# Redesigning a minibinder against a flavin reductase

The target, a flavin reductase from Actinomycetes: MIGTRIDPGILRRVLGQFATGIVVVTAHTDDGLPVGMTVNSFCSVSLEPPLVLFCVSRASRLHPVFTAAPAFAVNVLGEAQRELSLAFARPGLDRFGTLSHRSGAGGVPLLPGALAVVTCTTASVTEAGDHDIVLGRVTELDCDPRSLADPLVFYGGAYRRLASRHADWWTAFS

The starting design, a 65-residue minibinder: GPPTPEQDKQLIKGLIAVQEEAVANGEQNLTEDQAVAHLKRHLAGTTITEEMMRDVFRDHRDALS

The site was rich in arginine, with target R12, R13, R82, R90, R95 and R160 surrounding a greasier surface that included L86, F154 and Y159. The binder met it with its first and third helices, a loop and its tail.

Every structure here was computed, and every change in binding was predicted rather than measured. Each round made one or two substitutions in the best design so far and was compared with it.

## Round 1: E20->D and V56->Y

We began with binder E20, which formed a salt bridge with target R82, and V56, which rested against target R90. The takeaway for E20->D with V56->Y was that predicted binding improved, and both were carried forward.

The shorter D20 kept the bridge, and Y56 still lay against R90. Binder Q19 gained a hydrogen bond to the backbone of target Y159, while binder D8 lost its bridge to R90. An aromatic ring may suit an arginine's flat end, but neither substitution could be credited alone.

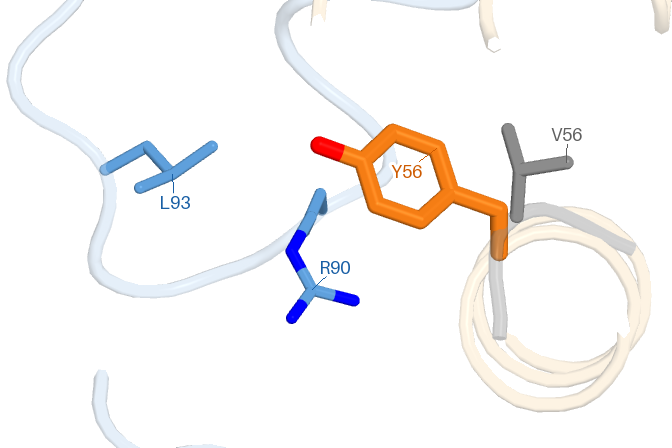
V56->Y beside target R90 and L93, with the old side chain gray, the new one orange and target residues blue. In every panel, a dashed line is a polar contact in that particular model; the text follows the consensus of the predictions, so the two can differ.

## Round 2: D8->R and L64->T

Binder D8 paired with target R95, and L64 nestled among target I22, T38, V39, N40, F154 and Y159. The variant with D8->R and L64->T was predicted to be a worse binder than the best design so far, and was dropped.

R8 found no lasting partner, and T64 kept only F154 and a backbone hydrogen bond to N40. Reversing the charge or underfilling the pocket could each have explained the result.

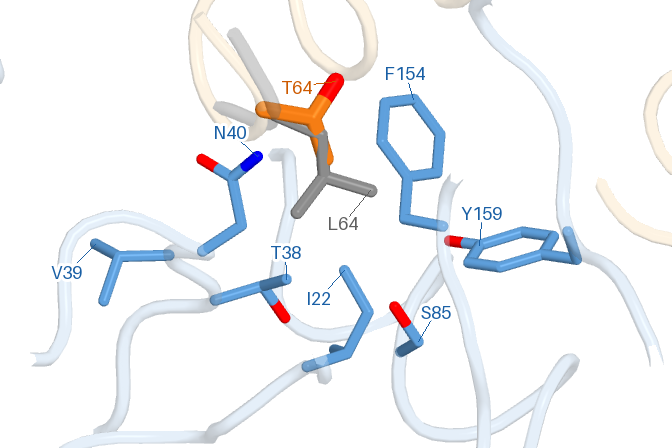
L64->T among target I22, T38, V39, N40, F154 and Y159.

## Round 3: R61->Q

Binder R61 leaned on target R12, putting two positive charges close together. Modelled in complex, the R61->Q variant seemed no different as a binder, so R61 stayed.

Q61 only grazed R12. Perhaps the repulsion removed and the contact surrendered both mattered little.

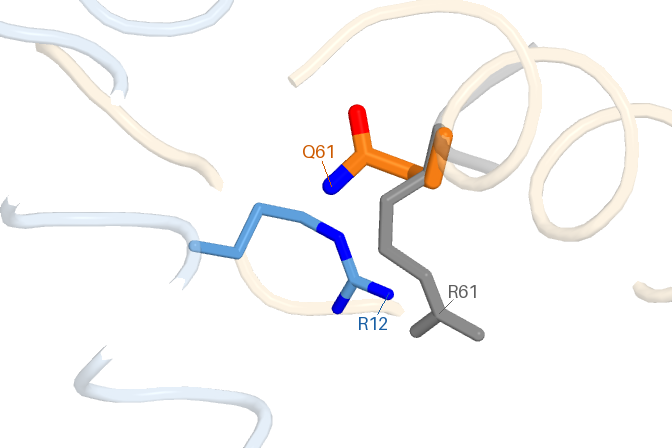
R61->Q beside target R12.

## Round 4: N29->A

In the binder's loop, N29 touched target R13 and made a backbone-to-backbone hydrogen bond with target G156. The N29->A variant was compared with the best design so far, and its computed binding was judged worse. It was set aside.

A29 lost that bond and the R13 contact, and binder Q28 lost its hydrogen bond to target Q17. The side chain may have helped hold the loop in place.

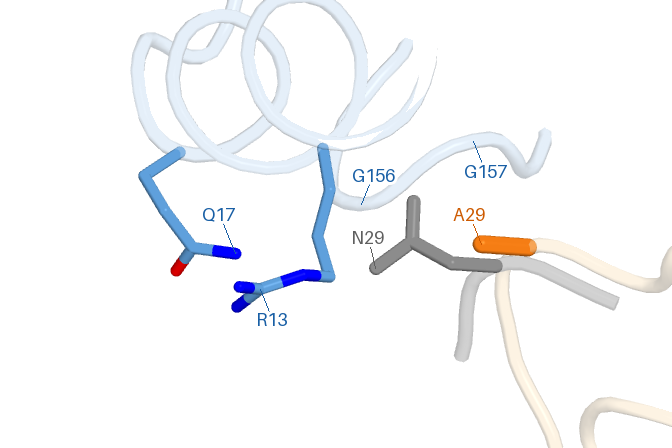
N29->A near target R13, Q17, G156 and G157.

## Round 5: D59->Y

Binder D59, on the third helix, formed a salt bridge with target R90. The prediction for D59->Y was no change in binding, and D59 remained.

Y59 lay against target R90 and P91, while binder D8 regained its bridge to R90. Together these may have made up for the missing acid.

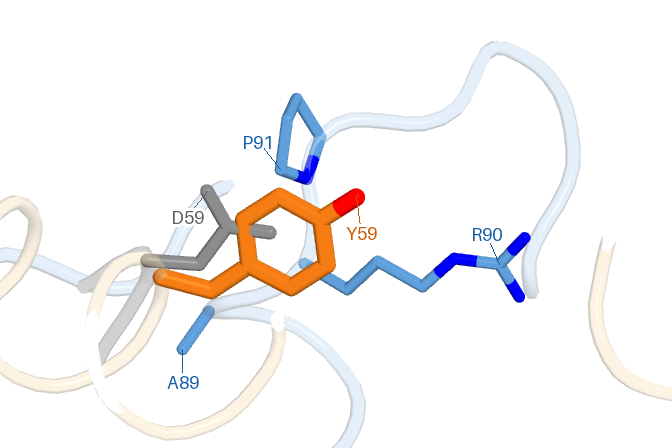
D59->Y near target A89, R90 and P91.

## Round 6: Q19->M

Back on the first helix, binder Q19 touched target Y159 and hydrogen-bonded to its backbone. For Q19->M, the takeaway was that modelled binding improved, so it joined the design.

M19 gave up the hydrogen bond but reached target L86, A158 and Y159. Binder I16 also regained contact with target R82, and binder H60 met target F154. A flexible, nonpolar side chain probably suited this greasy patch better than an amide.

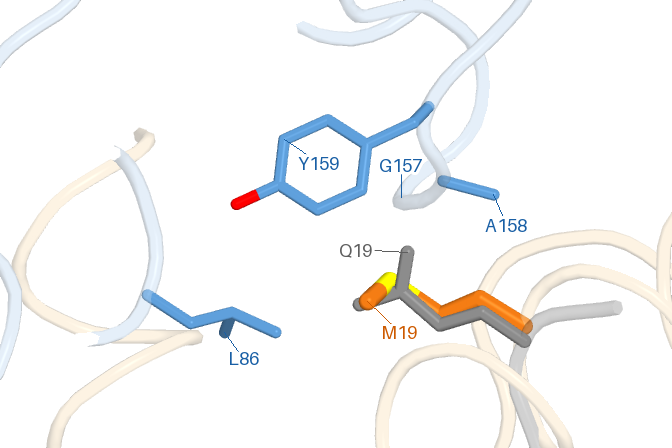
Q19->M among target L86, G157, A158 and Y159.

## Round 7: H60->M

Binder H60 faced the same patch, touching target L86, F154 and Y159. The H60->M variant was predicted to be a better binder than the best design so far, and replaced it.

M60 kept L86 and F154 but lost Y159, so added contacts did not explain the gain. Burying methionine may simply have cost less than burying histidine's polar ring.

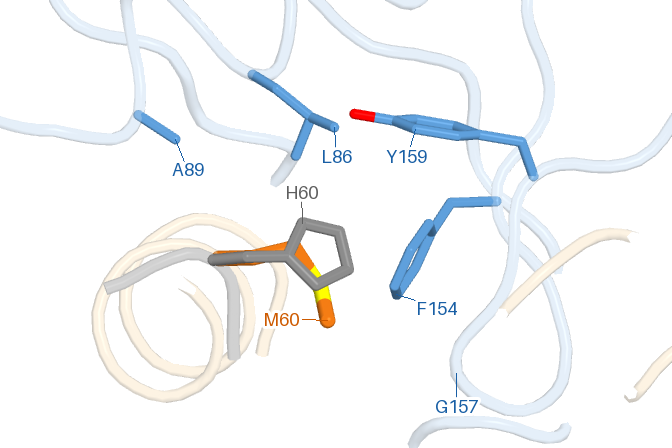
H60->M among target L86, A89, F154, G157 and Y159.

## Round 8: R61->Q

With both methionines in place, binder R61 still sat against target R12. In the modelled complex, R61->Q again seemed to bind no differently, and was not kept.

This time Q61 touched R12 and hydrogen-bonded to it through the backbone, and binder A63 reached target T38. The like charges apparently had cost little.

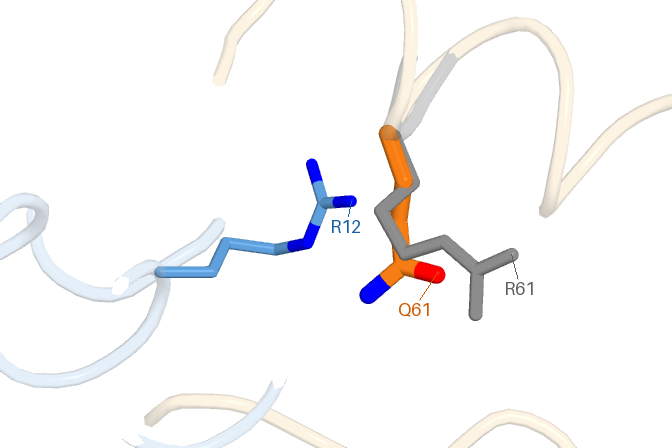
R61->Q next to target R12.

## Round 9: I12->Y and R61->E

Binder I12 fitted against target E83, L86 and A87, while R61 neighboured target R12. With I12->Y and R61->E, computed binding was judged far worse, and the pair was discarded.

Y12 lost A87, and E61 touched R12 without forming a salt bridge. Binder K13 lost its bridge to target E83, and binder M19 slipped off L86. The bulky ring may have displaced the first helix, though its effect was not isolated.

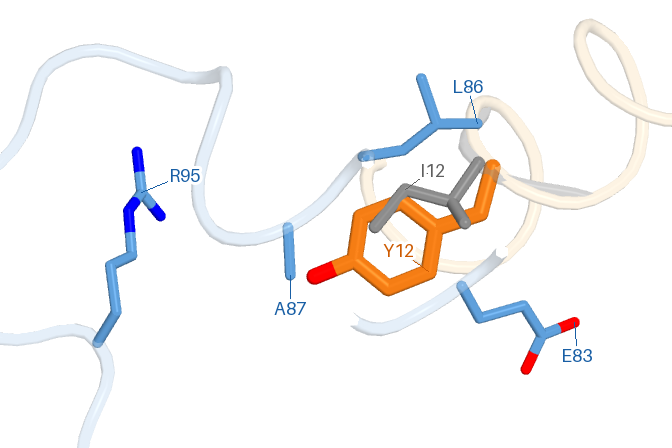
I12->Y near target E83, L86, A87 and R95.

## Round 10: D20->G and A63->N

Binder D20 held target R82 in a salt bridge, and A63 touched target A89. The call for D20->G with A63->N was a large predicted loss, so neither stayed.

N63 kept A89 and added a hydrogen bond to the backbone of target T38, but G20 had no persistent contact. Losing the bridge was a plausible cause, and glycine tends to loosen helices, though N63 may have contributed.

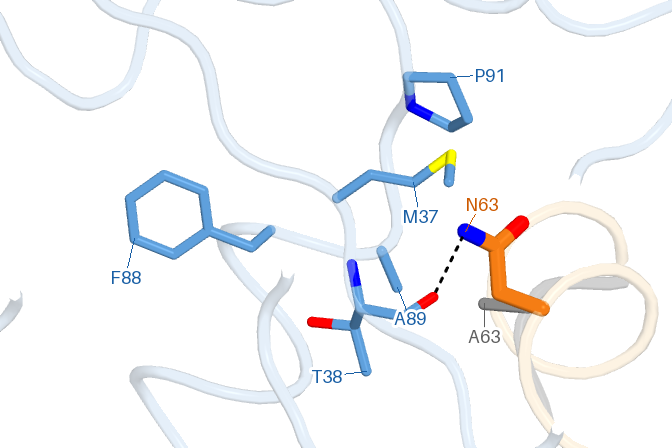
A63->N near target M37, T38, F88, A89 and P91.

## Round 11: D20->Y

Next, binder D20, the partner of target R82, was changed alone. The takeaway for D20->Y was that predicted binding deteriorated sharply, and the aspartate was retained.

Y20 hydrogen-bonded to R82 and touched target Y159, while binder L64 lost its own contact with Y159. A neutral ring apparently could not replace the charge pair, and may have crowded its neighbours.

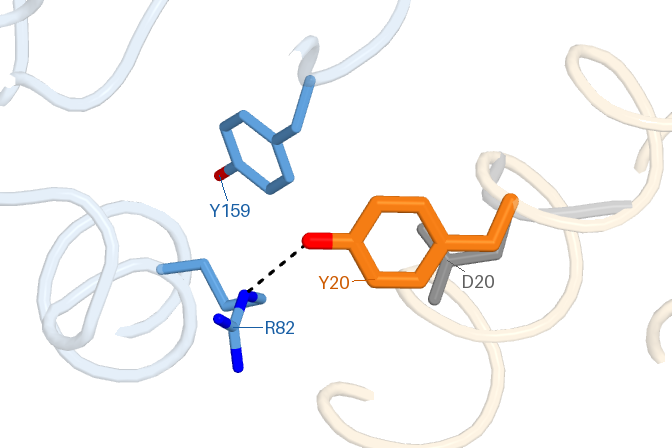
D20->Y beside target R82 and Y159.

## Round 12: Y56->R

Binder Y56 lay against target R90. The Y56->R variant was expected to bind about as well as the best design so far, which kept its tyrosine.

R56 stayed against R90 despite the like charge, and hydrogen-bonded to the backbone of target L86. Binder D59 lost its bridge to R90, while binder D8 switched to it from target R95. These trades may have cancelled, and an aromatic ring seemed unnecessary here.

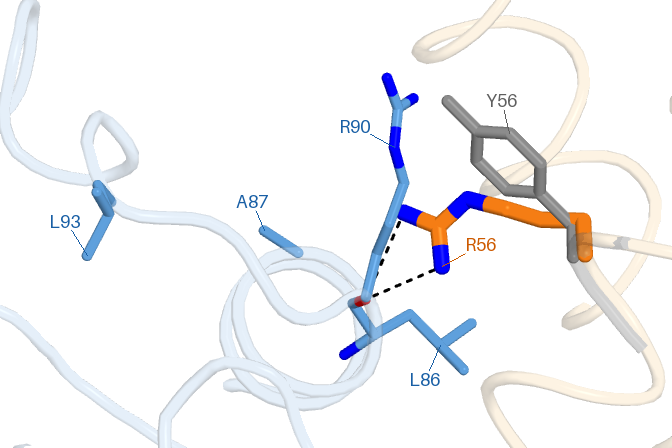
Y56->R near target L86, A87, R90 and L93.

## Round 13: I16->L and S65->I

Binder I16 touched target R82, E83 and L86, while S65, at the chain's end, brushed target R12 and N40. Modelled with I16->L and S65->I, the design seemed no different as a binder, and neither was adopted.

L16 added target Y159, and I65 met target R12 and L15, with a backbone hydrogen bond to N40. The extra contacts did not account for the unchanged prediction.

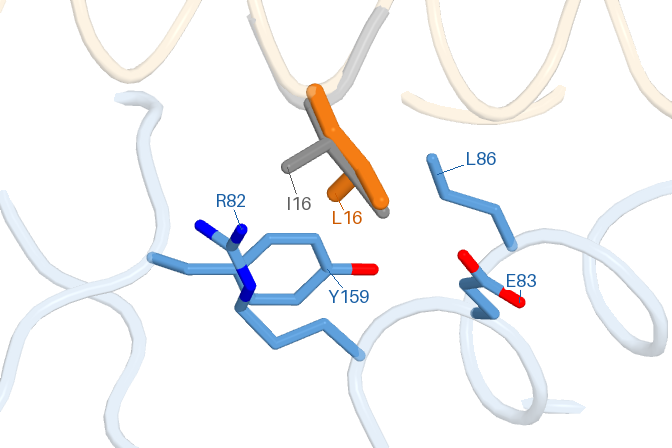
I16->L among target R82, E83, L86 and Y159.

## Round 14: R61->V

We returned to binder R61 and its neighbour, target R12. The computed binding of R61->V was judged equivalent, leaving the design unchanged.

V61 touched R12 and made a backbone hydrogen bond to it. With arginine, glutamine and valine all comparable, this side chain probably contributed little.

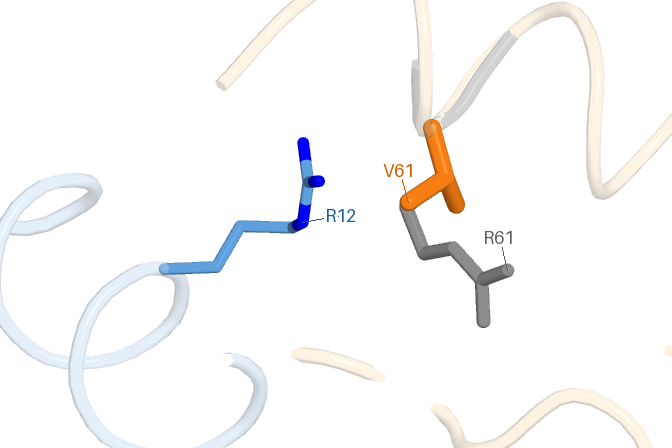
R61->V beside target R12.

## Round 15: N29->I

Binder N29 touched target R13 and G156, and bonded to the latter backbone to backbone. The call for N29->I was a predicted loss, and it was dropped.

I29 touched both residues but lost the hydrogen bond, and binder Q28 came away from G156. Branching close to the backbone may have altered the loop's shape.

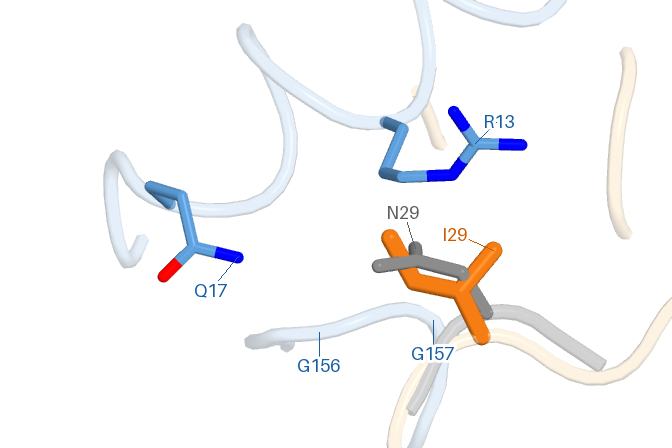
N29->I near target R13, Q17, G156 and G157.

## Round 16: N29->M

The same binder N29, with its contacts to target R13 and G156, was replaced again. The takeaway for N29->M was that predicted binding held steady, so N29 stayed.

M29 preserved both contacts and the backbone bond, and also reached target R12. Polarity, it seemed, was not required.

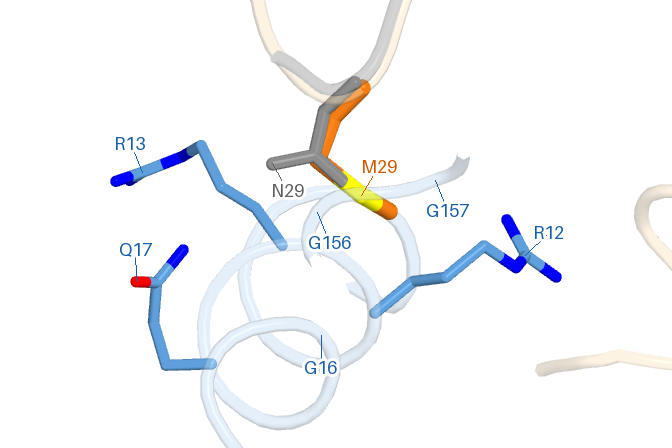
N29->M near target R12, R13, Q17 and G156.

## Round 17: N29->Q

Here binder N29, against target R13 and G156, was lengthened by one carbon. The N29->Q variant was predicted to be as good a binder as the best design so far, and did not replace it.

Q29 kept the same contacts and backbone bond. Across this position's variants, predicted binding held whenever that bond survived, suggesting that the side chain served mainly to position the loop.

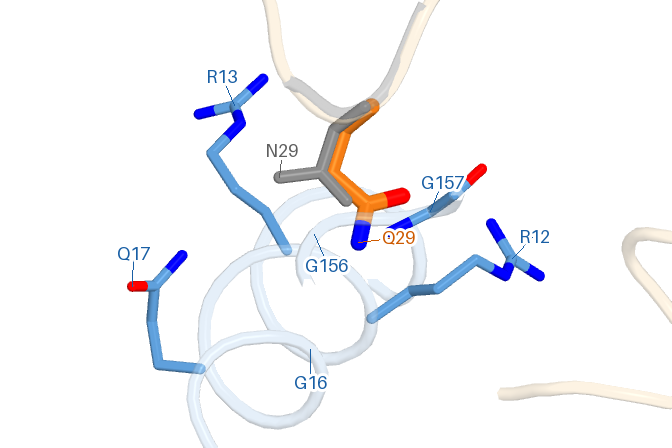
N29->Q near target R12, R13, Q17 and G156.

## Round 18: I12->L and V23->T

Binder I12 sat against target E83, L86 and A87, and V23 touched target R160. Modelled in complex, the variant with I12->L and V23->T seemed a far weaker binder, and was discarded.

L12 lost E83, and T23 made no lasting contact. As in round 9, binder K13 lost its bridge to E83 and binder M19 left L86. That repetition hinted that isoleucine helped seat the helix, but T23 could also have been responsible.

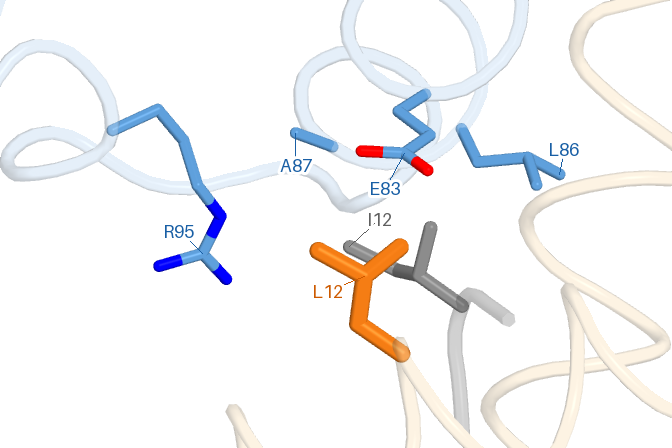
I12->L near target E83, L86, A87 and R95.

## The resulting design

The best design overall came from round 7 and carried Q19->M, E20->D, V56->Y and H60->M. It was predicted to bind far better than the starting design, with a confidently modelled interface.

Its sequence: GPPTPEQDKQLIKGLIAVMDEAVANGEQNLTEDQAVAHLKRHLAGTTITEEMMRDYFRDMRDALS

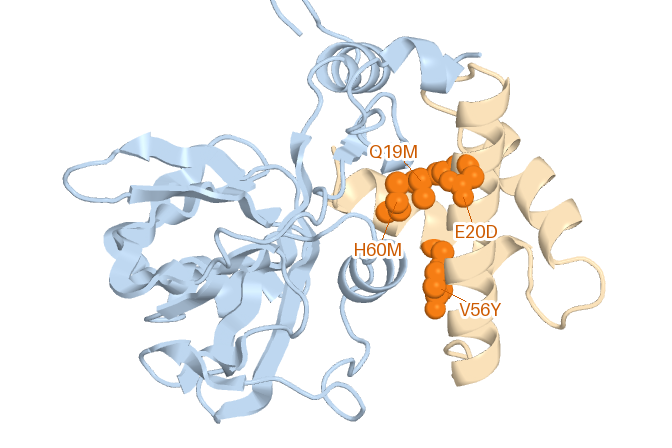
The whole final complex, with the target pale blue, the binder pale orange and side chains that differ from the start as orange spheres.

## What this target wanted

The predictions favored a nonpolar centre, with methionines at binder positions 19 and 60 covering the patch around target L86, F154 and Y159. They also favored an acid at binder 20 facing target R82, and a loop that kept its backbone bond to target G156. At binder 29, asparagine, glutamine and methionine allowed that bond, whereas alanine and isoleucine were disfavored.

Binder D8, I12, V23 and L64 looked worth preserving, though each was changed only in pairs. Binder positions 56, 59 and 61 were more forgiving. Above all, the predictions argued against removing the charge at binder 20 or unseating the first helix from target E83 and L86.